# Nanobody design against MalT

The target is the HTH-type transcriptional regulator MalT from Micromonospora.

Target sequence: MSDLVRGADERRADEPPKRPAGPERTLDEPLTERELTILRYLQSILSNVEIASELSLSVNTVKTHVRNIYRKLDATRRREAVRRARELRLI

Starting nanobody (both chains are numbered sequentially as shown): QVQLQESGGGLVQPGGSLTLSCAASGYGDVIILMGWFRQAPGKENEGVAAIVFKKNMETYADSVKGRFTISRDNAKDTVYLRMNSLKPEDTAIYYCASLGQDQDLPYLWMYWGQGTQVTVSS

Backbone model:
Amino acid sequence: MSDLVRGADERRADEPPKRPAGPERTLDEPLTERELTILRYLQSILSNVEIASELSLSVNTVKTHVRNIYRKLDATRRREAVRRARELRLI
Amino acid sequence: QVQLQESGGGLVQPGGSLTLSCAASGYGDVIILMGWFRQAPGKENEGVAAIVFKKNMETYADSVKGRFTISRDNAKDTVYLRMNSLKPEDTAIYYCASLGQDQDLPYLWMYWGQGTQVTVSS
């Protein structure tokens, strides 16, 4: 099972893939490019308001994308969504 | 290639202070934010603090508000975590993390340091 949160095993710096998320597992409904961008921010401690400010989006738009991300990843909260996304190599 | 180098961890008494630093290198165009996570033995990793580079906006976990201050050297890709009024509960490995864009990649990625131990004696 993937370790989505940094622990002792993840001391080495992770290297990003040269290409976007791997093909090992696919979602029934794939994430859009905007959803992938927001998902990368969800790894941080930033709130939806703070993410909206960074992306020059309304808070309501970010909330809609986050809701869609959770649905597509079958997650109910941020930590779970990030964990699932890392298991699928989306991030 | 992006690298994050942490320093400043150590042993401190309750009520004491420590300052952690994290230097980033290898970024091309953009660093969005840098921040700190921590992991205590047997617990999940948790966010501690972050600073967003564009606006120097600081954000903190509730458990550290008023005690910890994140700051940035505006001339460098270096952030600091000043930790005051330390408690035994703050004992953990502290990891620097950065959301940014490697000079060779067309997308943002979250990078992690190797961690530095902070121990607050009880």

All structures and effects on binding described here come from computed models of the complex, not from measurements.

## 1. L108->F

Binder L108, in CDR3, rests against target Y41 and hydrogen-bonds through its backbone to target R40. Changing it to phenylalanine is a predicted loss.

F108 only grazes R40, and the binder shifts, giving up CDR3 contacts with target R40, P17 and I91. The rigid ring probably fits this site less well than leucine.

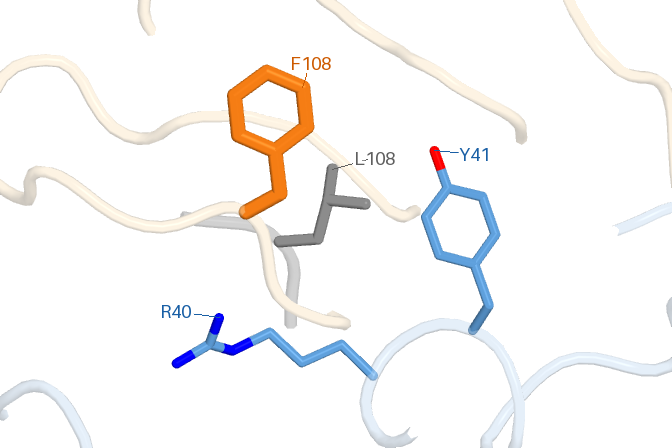
L108->F beside target R40 and Y41, with the old side chain gray, the new one orange and target residues blue. In every panel, a dashed line is a polar contact in that particular model; only those that persist from model to model count as bonds in the text.

## 2. L33->I

In CDR1, binder L33 lies against target S44 and L46. The isoleucine mutant is expected to be a weaker binder than the starting design, which remains the running best.

I33 keeps target L46 but trades S44 for Y41, and CDR3 contacts rearrange as the binder moves. With size and hydrophobicity conserved, side-chain shape is the likely cause.

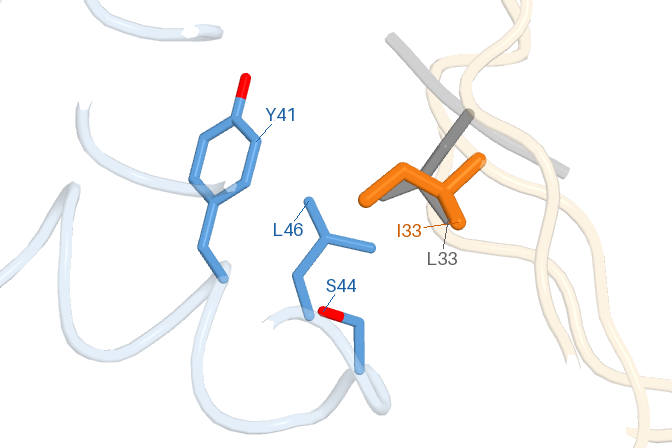
L33->I with target Y41, S44 and L46.

## 3. Y107->I

Binder Y107, in CDR3, leans on target R40 and hydrogen-bonds to the backbone of target P17. Isoleucine here is predicted to be damaging.

I107 finds no lasting partner, and in the shifted complex binder M110 leaves target S44. A broad aromatic ring may suit the arginine in a way that a short, branched side chain cannot.

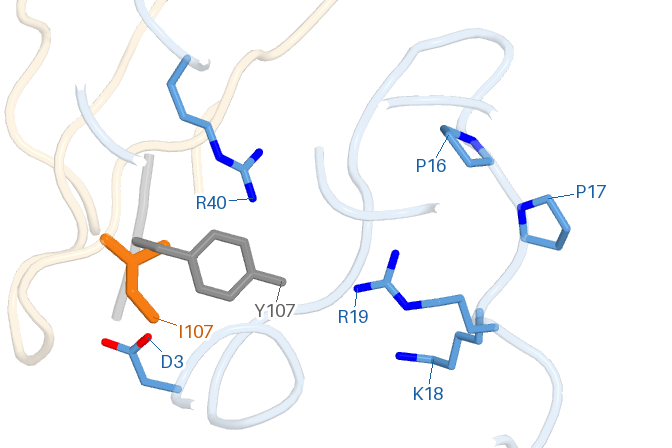
Y107->I with nearby target residues, including P17 and R40.

## 4. A50->S/T59->S/L108->V/Y111->V

In the binder's CDR2, A50 grazes target I45 and L46, and T59 touches I45. In its CDR3, L108 contacts target R40 and Y41, and Y111 sits on target P16. Together, the four changes give a large predicted loss.

The mutant cannot be placed reliably on the target, so its contacts are unknown. Trimming several nonpolar contacts at once may be responsible, but no single change can be blamed.

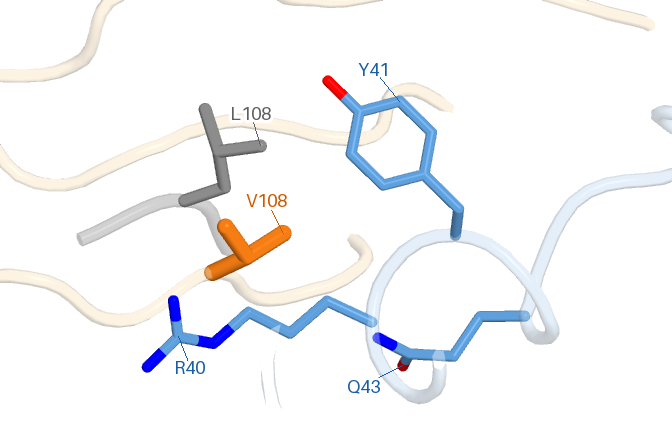
L108->V with target R40, Y41 and Q43.

## 5. L33->Y

Tyrosine replaces binder L33, the CDR1 residue spanning target S44 and L46. The result is a predicted loss against the running best.

Y33 touches target S44 and I45 and hydrogen-bonds to the I45 backbone, but leaves L46. The binder moves, and its L99 and Y107 both come off target R40. The new hydrogen bond apparently does not repay the cost of accommodating a larger ring.

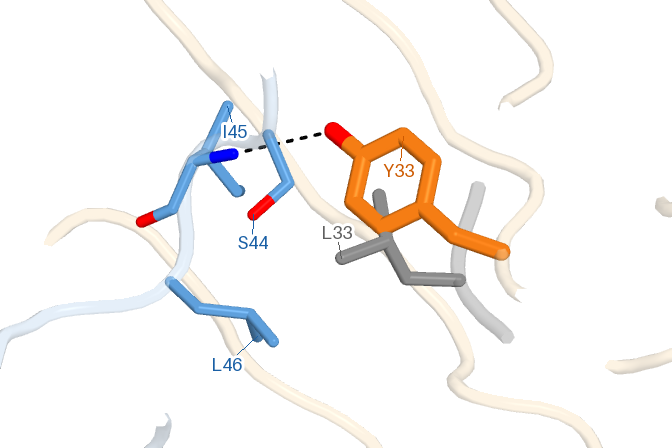
L33->Y with target S44, I45 and L46.

## 6. L33->V

Valine shortens the same binder side chain, L33, next to target S44 and L46. This change is predicted to be damaging.

V33 reaches only L46. As the binder shifts, its L108 settles against target R40 while its L99 and Y107 come away. Of leucine, isoleucine, tyrosine and valine, only leucine touches both S44 and L46, which may explain the preference.

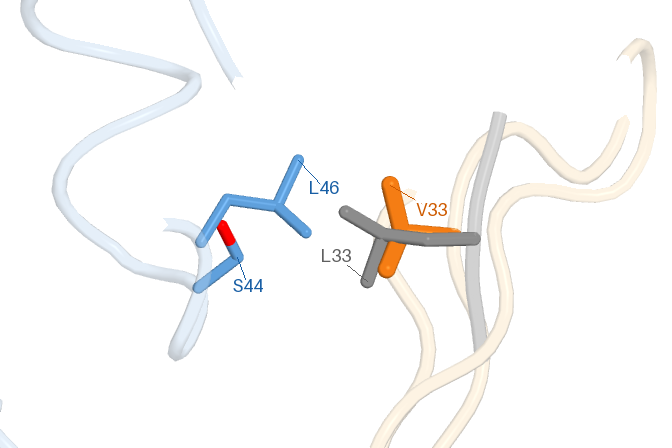
L33->V with target S44 and L46.

## 7. M57->N

Binder M57, in CDR2, lies along target E50. With asparagine there, the nanobody is expected to be a weaker binder, so the starting design is still the running best.

N57 makes no consistent contact, and the binder moves, separating its Y107 and W109 from target P17. Methionine's length probably lets it cover the glutamate's nonpolar stem, beyond the reach of a shorter, polar residue.

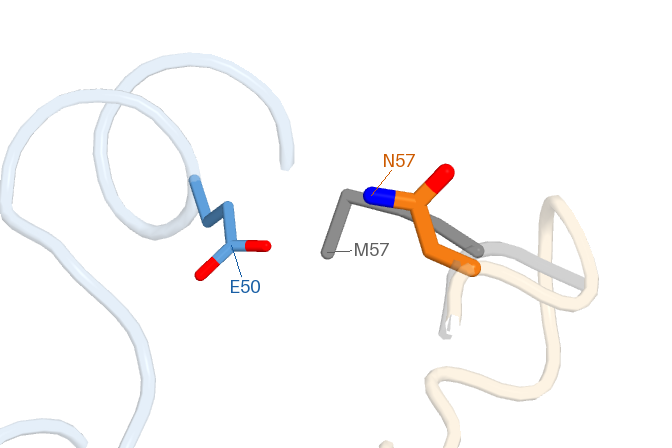
M57->N with target E50.

## 8. W109->V

Binder W109, in CDR3, sits against target P16, P17 and I91. Valine brings a predicted gain, and this mutant becomes the running best.

V109 has no persistent contact with the target. The binder repositions, and its Y107 loses the hydrogen bond to target P17. These lost contacts do not explain the gain, though removing a bulky ring may let the rest of the interface seat better.

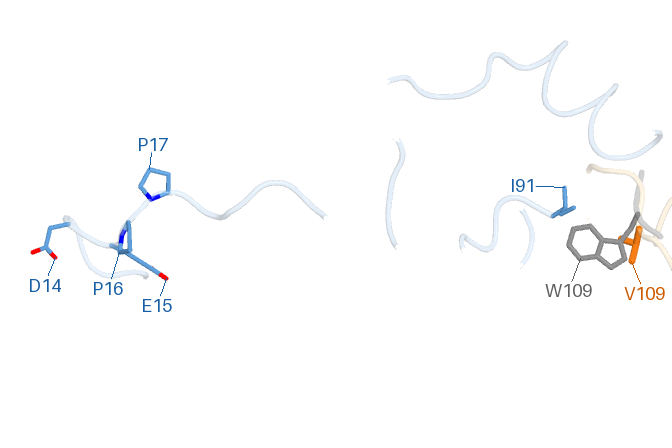
W109->V with nearby target residues, including P16, P17 and I91.

## 9. L99->Y

Binder L99, in CDR3, meets R40 and Y41 on a target helix. Tyrosine here is predicted to be severely damaging.

Y99 touches the same two residues, but binder L108 loses target Y41, and binder K55 loses its hydrogen bond to target S53. The larger, more polar ring may crowd a patch that the two leucines otherwise share.

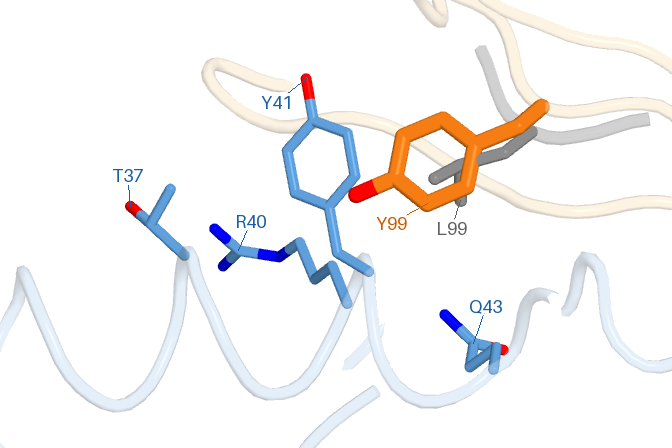
L99->Y with target T37, R40, Y41 and Q43, the old binder overlaid on the new pose.

## 10. I32->M/K55->Y/T59->R/L108->M

In the running best, binder I32 touches target Y41, binder K55 and T59 hydrogen-bond to target S53 and E50 respectively, and binder L108 covers target R40 and Y41. The combined mutant is expected to be a much weaker binder.

In the shifted complex, R59 forms a salt bridge with target E50 and contacts target I45 and L46. M108 keeps Y41 and hydrogen-bonds to R40 through its backbone. However, M32 only brushes the target, and Y55 has no stable partner. The cause cannot be isolated, but the added salt bridge seems too little to offset it.

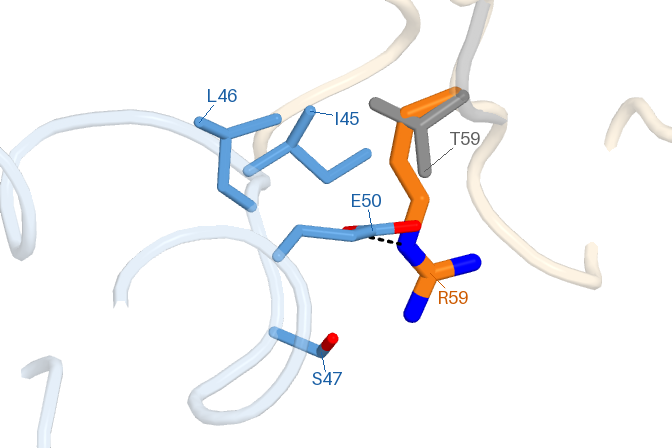
T59->R with target I45, L46, S47 and E50, the old binder overlaid on the new pose.

## 11. L33->A/V52->A/Y107->F/L108->Y

Binder L33 and V52 share target L46 and also touch target S44 and E54 respectively. Binder Y107 and L108 lie against target R40, with L108 also on target Y41. Changing all four produces a large predicted loss.

No dependable model of the complex emerges. The alanines may leave L46 uncovered, and tyrosine at 108 may fit poorly, as phenylalanine seems to, but these effects cannot be separated.

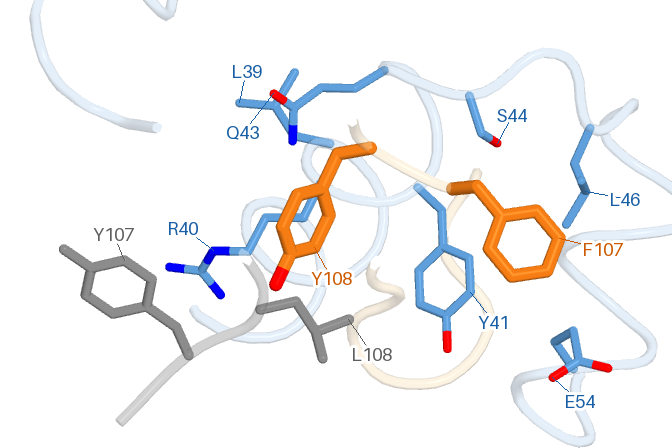
Y107->F/L108->Y near target R40, Y41 and Q43, the mutant overlaid on the earlier design's pose.

## 12. K54->R

Binder K54, in CDR2, makes only glancing contact with target E54. Arginine is predicted to be tolerated, with little difference either way, and the running best keeps lysine.

R54 forms a salt bridge with target E54 and a hydrogen bond to the backbone of target S53. The cost of taking these polar groups out of water may cancel the benefit of pairing them.

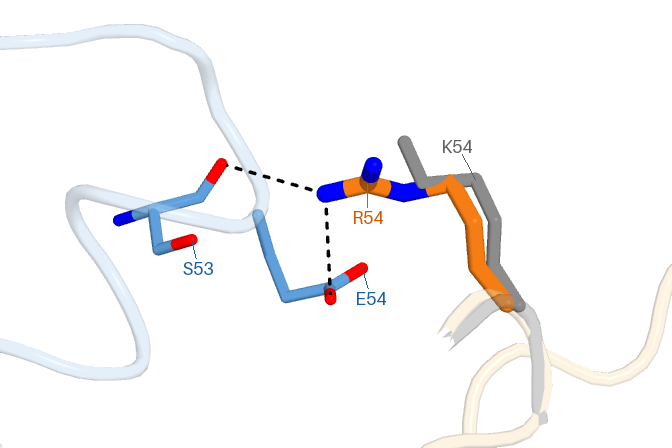
K54->R with target S53 and E54, the old binder overlaid on the new pose.

## 13. I32->E

Binder I32, in CDR1, rests on target Y41. Swapping it for glutamate leads to a predicted loss.

E32 gives up that contact and puts a negative charge near target E54. Repulsion between the two carboxylates is a likely reason for the loss.

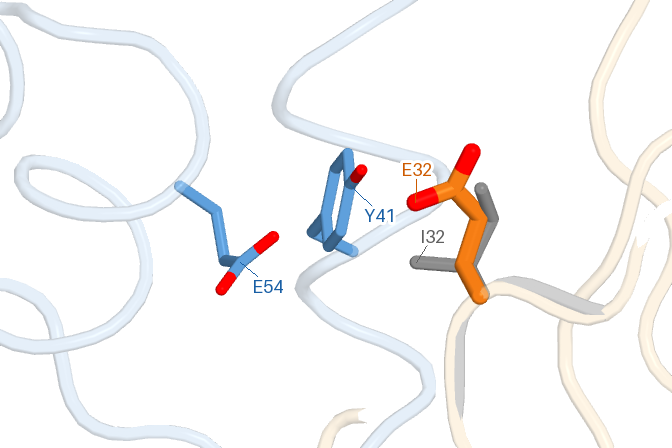
I32->E with target Y41 and E54, the old binder overlaid on the new pose.

## 14. I32->K

Lysine takes the place of binder I32 beside target Y41. The change is predicted to be advantageous and joins W109->V in the running best.

K32 only skims target Y41 and E54, and binder K55 loses its hydrogen bond to target S53. No salt bridge appears, but the opposite outcomes for glutamate and lysine suggest a longer-range attraction to this acidic part of the target.

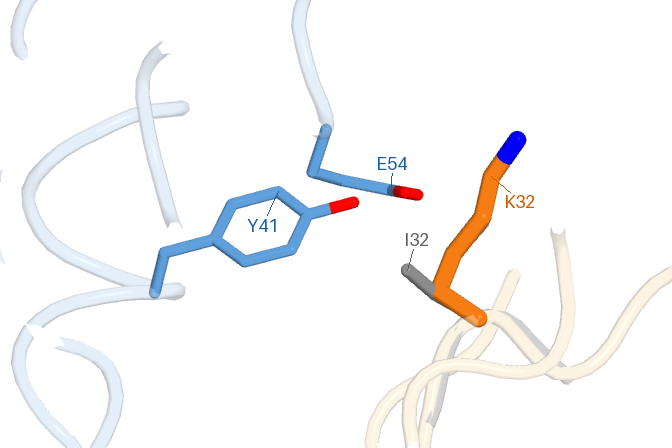
I32->K with target Y41 and E54, the old binder overlaid on the new pose.

## 15. E58->T

Binder E58, in CDR2, is in marginal contact with target E50. Threonine is predicted to be roughly neutral and is not carried forward.

The binder shifts, but T58 is just as peripheral. The original glutamate probably engages E50 too loosely for removing its charge to matter.

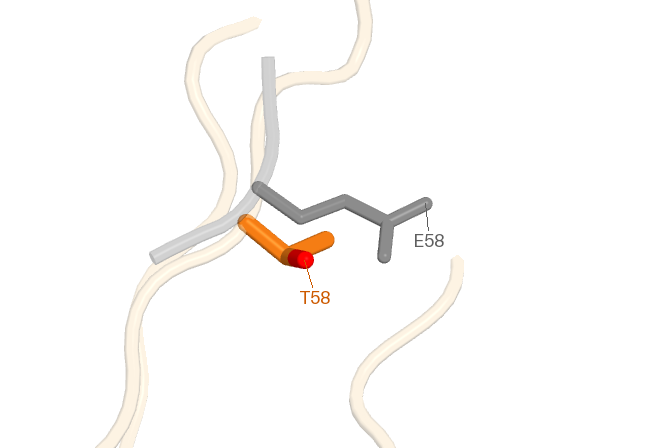
E58->T, with no target residue near enough to be drawn.

## 16. K54->R/K55->T/N56->G/P106->G

Binder K54 lightly touches target S53, E54 and S56, while binder K55 and N56 in CDR2 and P106 in CDR3 have no regular partners. The four changes yield a predicted gain, and all enter the running best.

R54 again forms a salt bridge with target E54 and bonds to the S53 backbone. T55 grazes E54, and neither glycine holds a contact. As the binder shifts, its L108 exchanges a backbone hydrogen bond to target R40 for packing against it. Since K54->R alone is neutral in an earlier background, the gain may depend on added loop flexibility or on the combination, but no change can take sole credit.

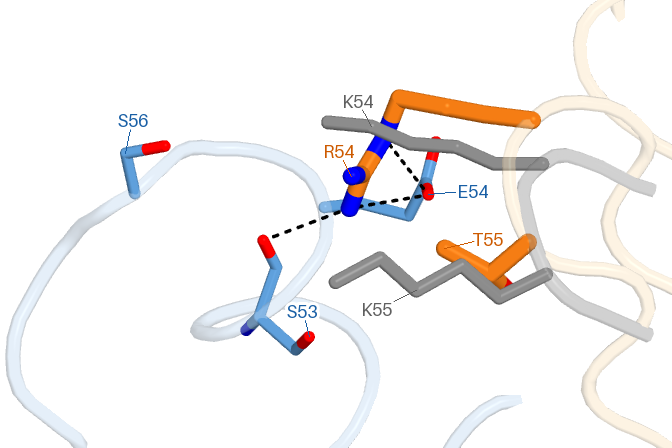
K54->R/K55->T with target S53, E54 and S56.

## The resulting design and what the target favors

The overall best carries I32->K/K54->R/K55->T/N56->G/P106->G/W109->V. Its interface is modelled with confidence, and it is expected to be a much stronger binder than the starting design.

Final sequence: QVQLQESGGGLVQPGGSLTLSCAASGYGDVIKLMGWFRQAPGKENEGVAAIVFRTGMETYADSVKGRFTISRDNAKDTVYLRMNSLKPEDTAIYYCASLGQDQDLGYLVMYWGQGTQVTVSS

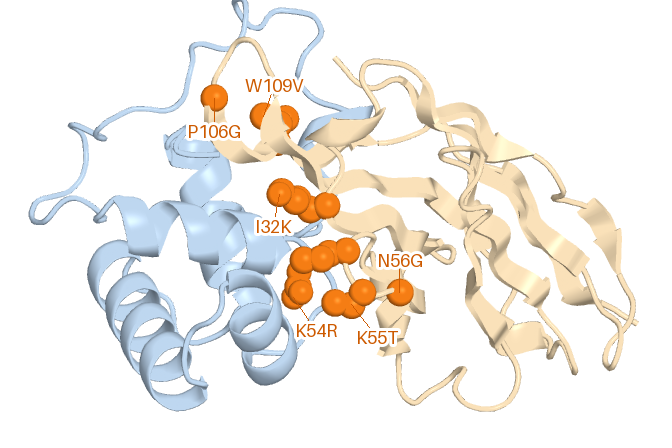
The final complex, with the target pale blue, the binder pale orange and side chains that differ from the start as orange spheres.

The predictions favor a closely fitted, largely nonpolar center. Leucines at binder positions 99 and 108 cover target R40 and Y41, supported by tyrosine at 107, while leucine at 33 spans target Y41, S44 and L46. Binder V52 on target L46, binder F37 and M110 around target S44, and binder E44 and N45 at target R79 also form part of the interface, though none is tested alone.

Along the target's acidic helix, the models favor a long side chain at binder position 57 and a positive charge at 32. Binder T59 hydrogen-bonds to target E50, and binder R54 pairs with target E54, with a predicted gain only in the mutant that also has threonine at 55 and glycines at 56 and 106. At binder position 109, valine is preferred to tryptophan despite touching less of the target.

In the binder, the predictions argue against aromatic rings at 33, 99 or 108, beta-branched residues at 33 or 107, asparagine at 57 and a negative charge at 32.